User: The target is the T6SS transcription factor RovC-like DNA binding domain-containing protein from Alphaproteobacteria.

Target sequence: MSATGTTPIADLAPQSDDLTDYDHAHMTLYLRLYDAAESGASLQEVGEILFGIDAAKEPERAKRMYDSHLARARWMTEHGYRKLLEGGNG

Starting minibinder: SMKELLKKIKKSFEEYLETGEVDFTASLEFFDVAIDDEKYSELYYMLNKLRFIHIVMKQNPNSEKIKEEFKEEVEKFIKEIKKVIEEL

A model of the two together, with the target as the first chain:
Amino acid sequence: MSATGTTPIADLAPQSDDLTDYDHAHMTLYLRLYDAAESGASLQEVGEILFGIDAAKEPERAKRMYDSHLARARWMTEHGYRKLLEGGNG
Amino acid sequence: SMKELLKKIKKSFEEYLETGEVDFTASLEFFDVAIDDEKYSELYYMLNKLRFIHIVMKQNPNSEKIKEEFKEEVEKFIKEIKKVIEEL
Repeated sequence: MSATGTTPIADLAPQSDDLTDYDHAHMTLYLRLYDAAESGASLQEVGEILFGIDAAKEPERAKRMYDSHLARARWMTEHGYRKLLEGGNG
Repeated sequence: SMKELLKKIKKSFEEYLETGEVDFTASLEFFDVAIDDEKYSELYYMLNKLRFIHIVMKQNPNSEKIKEEFKEEVEKFIKEIKKVIEEL
């Protein structure tokens, strides 16, 4: 089962300097990743629970998904939140 | 019920305006039960925004600017969640 929401999760999160539609659709995923990293969750746990993949079978894919989405989650707390505050949605 | 859950969420943010502390327990429950429900999509989005800003505020405890920005977003959220509760 691929998604916690309806929008598919990509192998790589965006690297744009702006918020994207993907970001708006996956804010909950980013927050769960942020929490998981703070709590020291394993790649196996994150892969299964958040991405729906088996890290033992697809270790490189799981790591790419984790690293890129966690990097994006951190970008959201460092820069992207400014875009959220500027009121991009109405 | 969803109405009772939304009232708990509203109350937690109202309490933030009074005390400066927010409890996200009810909000986390909402994320689980409201996923993919278009009826609550705006609240879902606004709550995600609040969650991110709260993280930034905790990372920057000396920033009065971020604290004020969070307060403004809380006030907007309370207005919106009130409307949704009334429609239930």

All structures and outcomes here come from computation, not from measurement. What does L28→M do in the binder's second helix?

Model: L28→M gives a better predicted binder, which becomes the current lead. Leucine has no steady contact with the target, whereas methionine lies against target R32, probably because its longer, flexible chain can reach that far. Binder F31 also gains contact with target L31.

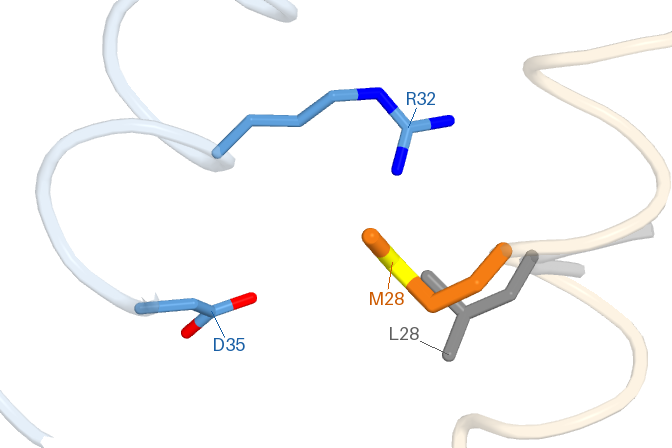
L28→M near target R32 and D35, with the old side chain gray, the new one orange and target residues blue. Only one of the repeated predictions is pictured each time, with dashes for its possible hydrogen bonds; the text follows the consensus of the predictions, so the two can differ.

User: What about V56→A in helix 3?

Model: This mutant is also a better predicted binder, so V56→A is kept. Valine touches target T77 and Y81, and alanine retains only Y81. Binder Q59 gains a hydrogen bond to target T77, suggesting that the smaller side chain makes room for it.

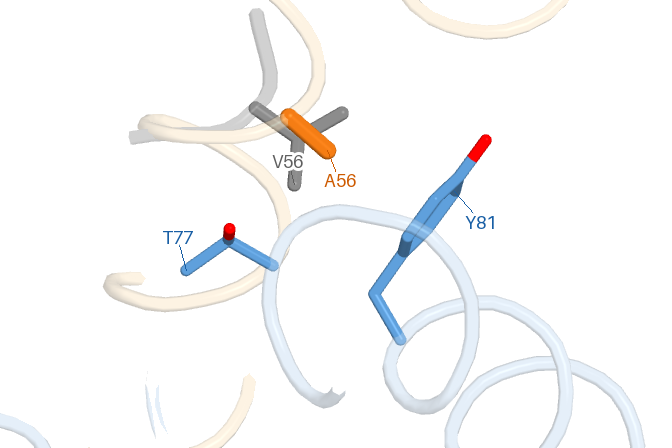
V56→A with target T77 and Y81.

User: And F52→I, in the same helix?

Model: F52→I makes a poorer predicted binder and is dropped. Phenylalanine nestles among target M27, Y30, L31, M76, T77 and L84. Isoleucine trades Y30 for Y81, and binder M28 loses its hold on target R32. A short, branched chain may fill this largely hydrophobic pocket less well than a ring.

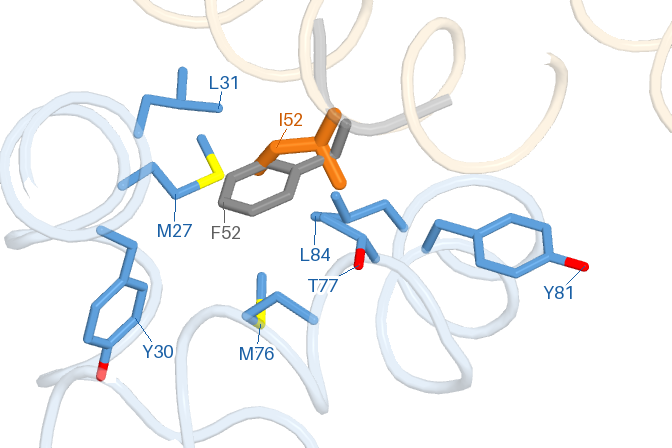
F52→I among target M27, Y30, L31, M76, T77, Y81 and L84.

User: How does D32→T in helix 2 fare?

Model: It is a poorer predicted binder than the current lead. Aspartate forms a salt bridge with target R32, while neutral threonine finds no lasting partner. The backbone hydrogen bond from binder M28 to that arginine also goes, so the charge pair may help hold it in place.

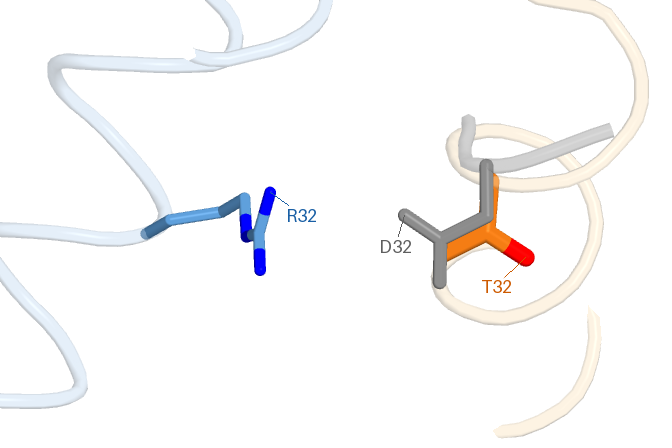
D32→T beside target R32.

User: What happens with I55→S in helix 3?

Model: The result is a far poorer predicted binder, so I55 stays. Isoleucine rests against target Y34 and T77, but serine reaches only T77. The small polar group probably leaves the tyrosine ring without hydrophobic cover.

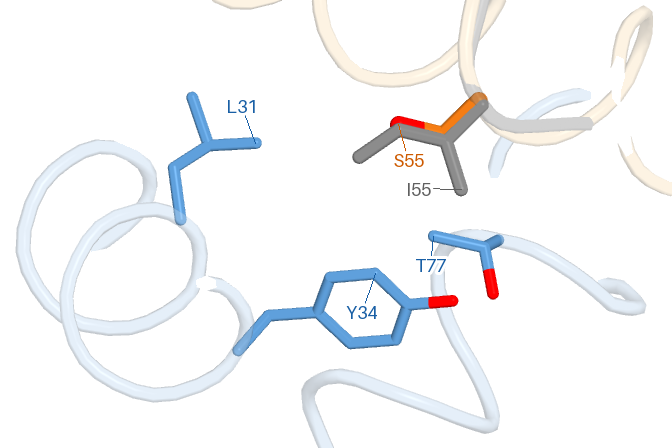
I55→S with target L31, Y34 and T77.

User: What about F31→L/I53→V/K76→N together?

Model: That combination is a better predicted binder and becomes the current lead. In helix 2, binder F31 sits against target T28 and L31, which the new leucine only grazes. In helix 3, valine keeps isoleucine's contact with target L85 and adds Y81. In helix 4, asparagine loses lysine's faint contact with target G90. The binder's loop also gains contacts, I35 with target G5 and D36 with the backbone of target T6. No single substitution can be given the credit.

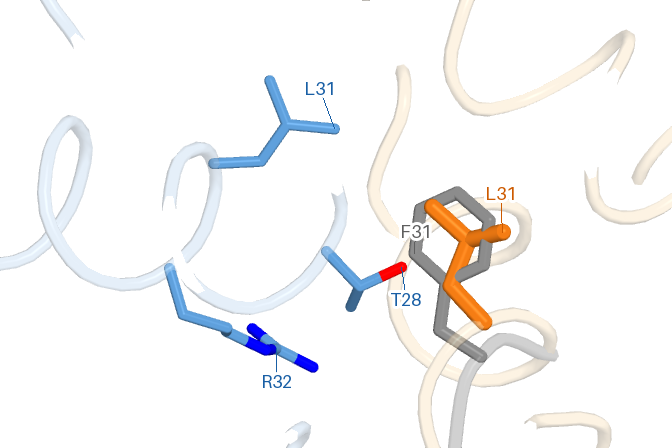
Binder F31→L near target T28, L31 and R32.

User: What does E73→R do in helix 4?

Model: It yields a poorer predicted binder and is not kept. Arginine touches target L85, as glutamate does, and adds hydrogen bonds to the backbone of target L85 and G88. However, binder Y45 loses target M27 and L84, and binder V53 loses target Y81. That lost packing may outweigh the new bonds.

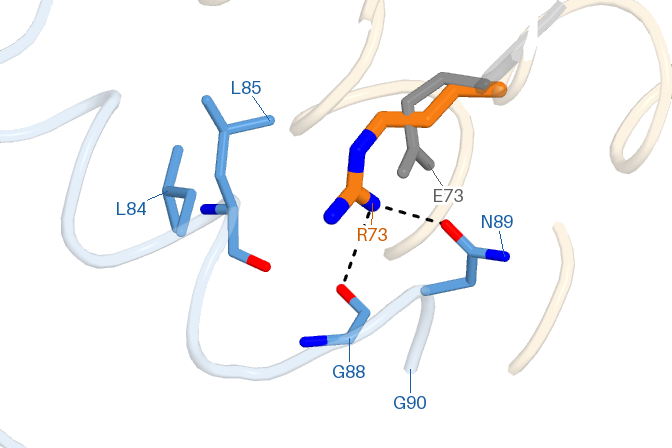
E73→R with target L84, L85, G88, N89 and G90.

User: And M28→L, restoring the starting residue?

Model: With M28→L the design is a poorer predicted binder, so methionine remains. Its contacts with target L31 and R32 vanish, as do binder D32's salt bridge and some loop contacts. This supports the idea that methionine's reach helps seat helix 2.

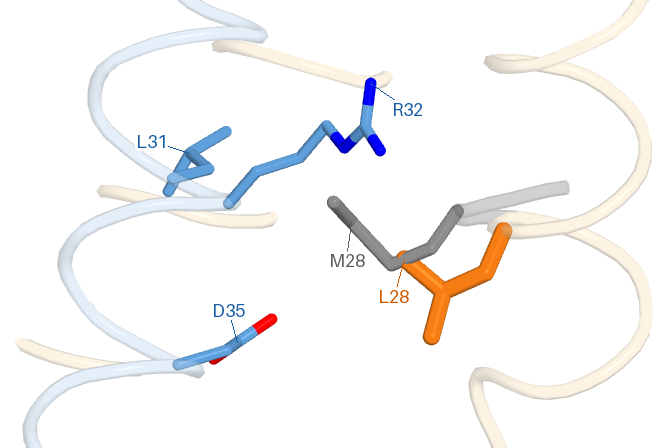
M28→L near target L31, R32 and D35.

User: How about M28→D/F52→I/V53→I?

Model: This mutant is a far poorer predicted binder, and the current lead stands. Aspartate gives up methionine's contacts and puts a negative charge near target D35. I52 again exchanges target Y30 for Y81, while I53 keeps target L85 but loses Y81. Charge repulsion may compound a poorer fit in the pocket, though the effects cannot be separated here.

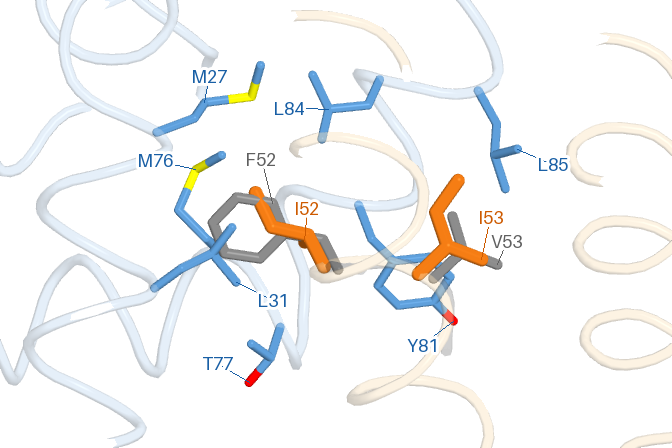
F52→I/V53→I among target M27, L31, M76, T77, Y81, L84 and L85.

User: What comes of K65→Y in helix 4?

Model: Predicted binding is about the same, so K65 stays. Lysine sits near the like charge of target R32's fellow arginine R82, whereas tyrosine lies against R82. That looks helpful, and the contacts do not explain why nothing is gained.

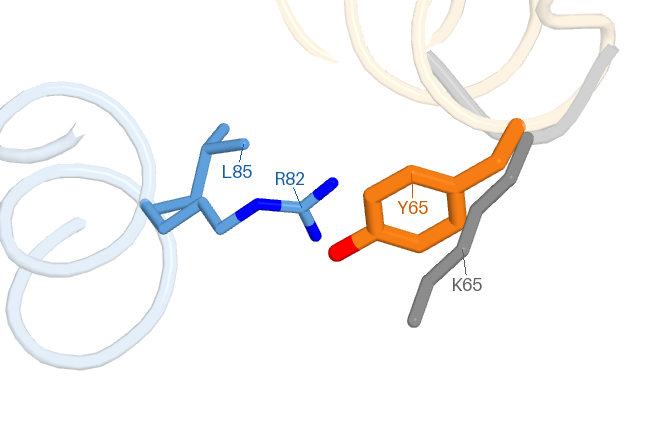
K65→Y with target R82 and L85.

User: And D36→N/E42→D/F52→Y?

Model: Together they make a comparable predicted binder and are not carried forward. In the loop, asparagine touches target G5 and T6 but lacks aspartate's hydrogen bonds to T6. In helix 3, the shorter D42 loses glutamate's bond to target N89. Y52 keeps the pocket contacts except target Y30 and adds a hydrogen bond to the backbone of target M27. The pocket seems to accept another aromatic ring, although gains and losses could be cancelling.

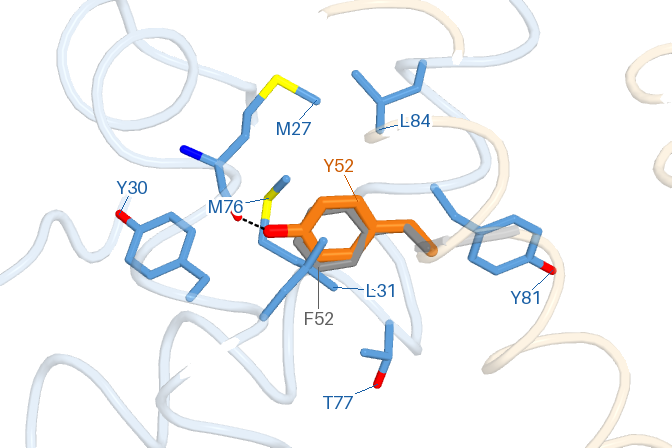
F52→Y among target M27, Y30, L31, M76, T77, Y81 and L84.

User: What about Q59→K in helix 3?

Model: Q59→K leaves predicted binding essentially unchanged, and glutamine is retained. Both side chains hydrogen-bond to target T77. Lysine swaps the bond to target Y34 for a salt bridge with target E78, apparently an even exchange.

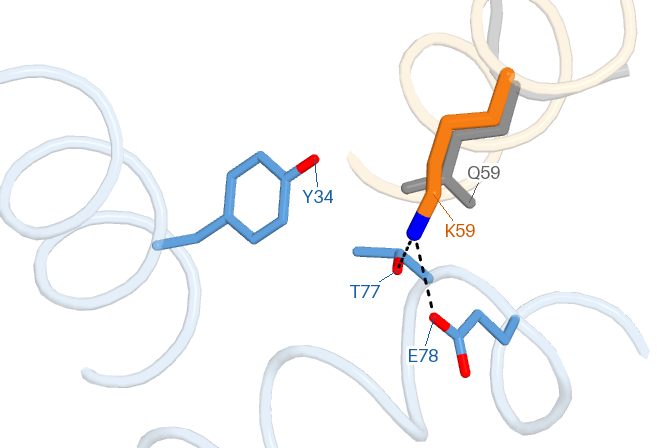
Q59→K with target Y34, T77 and E78.

User: How does F52→L compare?

Model: It is a poorer predicted binder, so F52 stays. Leucine keeps target L31, M76 and T77 and adds Y81, but loses M27, Y30 and L84. Some of the binder's loop contacts go too. As with isoleucine, hydrophobicity alone seems insufficient without the ring's breadth.

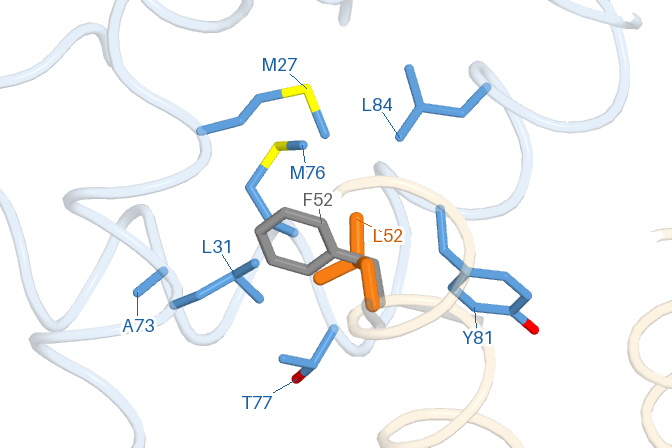
F52→L among target M27, L31, A73, M76, T77, Y81 and L84.

User: What does E42→S do?

Model: The mutant is neither a better nor a poorer predicted binder, and the current lead holds. Serine loses glutamate's hydrogen bond to target N89, which lies in a loop near the chain's end and probably contributes little.

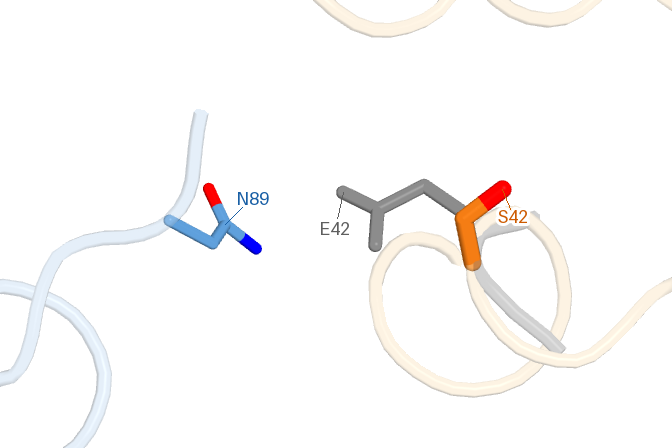
E42→S beside target N89.

User: And I35→K in the binder's loop?

Model: I35→K makes a similar predicted binder and is not adopted. Isoleucine lies against target T4 and G5, while lysine merely brushes target A25. Binder D36 also loses its hydrogen bonds to target T6, suggesting that this grip on the target's N-terminal stretch is dispensable.

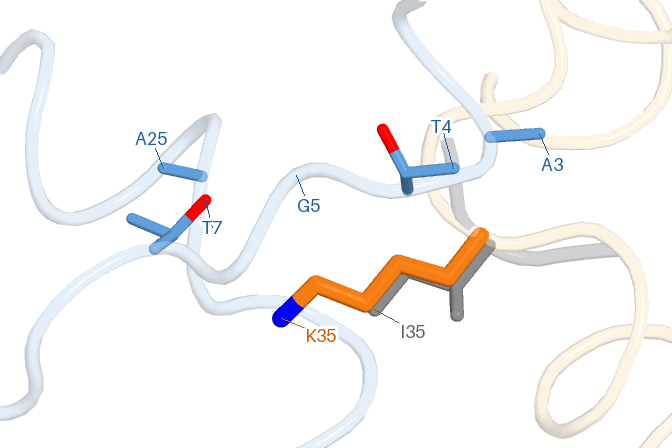
I35→K with target A3, T4, G5, T7 and A25.

User: What about E69→Q in helix 4?

Model: Predicted binding stays about level, so E69 remains. Glutamine keeps the contact with target L85 but loses the salt bridge to target R82. Binder K65 is also no longer close to that arginine, so reduced repulsion may offset the loss.

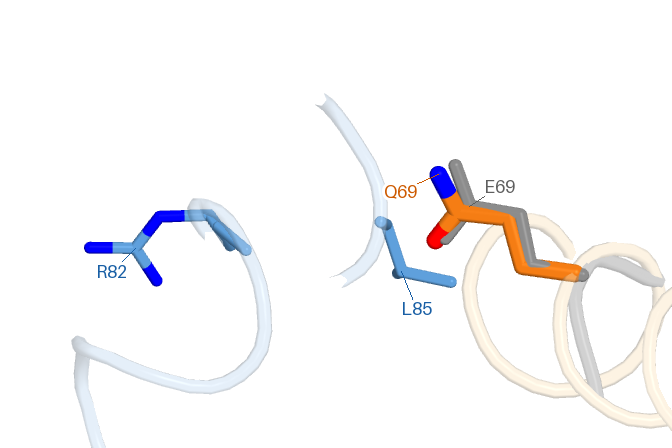
E69→Q with target R82 and L85.

User: Which design comes out best overall?

Model: The current lead, carrying L28→M/F31→L/I53→V/V56→A/K76→N, is a far better predicted binder than the starting design, and its interface is modelled with confidence.

Final sequence: SMKELLKKIKKSFEEYLETGEVDFTASMEFLDVAIDDEKYSELYYMLNKLRFVHIAMKQNPNSEKIKEEFKEEVENFIKEIKKVIEEL

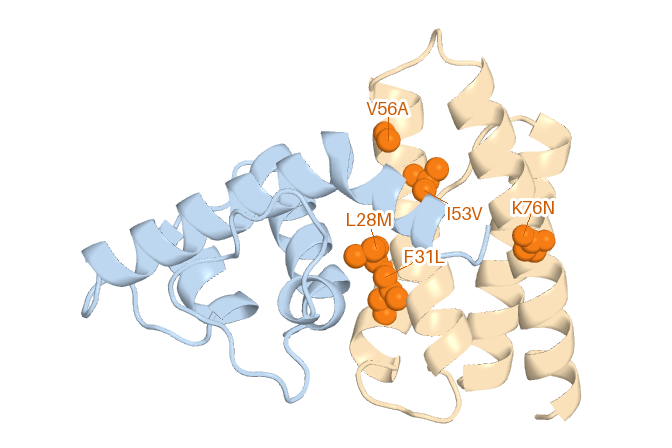
The final complex, with the target pale blue, the binder pale orange and side chains that differ from the start as orange spheres.

User: What does this target want from a binder?

Model: The predictions favor a hydrophobic center on helix 3, with an aromatic ring at binder position 52 filling the pocket around target M27, Y30, L31 and L84, and isoleucine at 55 covering target Y34. Beside target Y81, they favor a small alanine at binder position 56, while valine at 53 is supported only as part of a combination. On helix 2, they favor methionine at 28 and aspartate at 32, both engaging target R32.

Binder positions 35, 42, 59, 65 and 69 tolerate the substitutions tried. The predictions argue against leucine or isoleucine at 52, serine at 55, threonine at 32, arginine at 73 and leucine at 28, and probably against a negative charge at 28, close to target D35.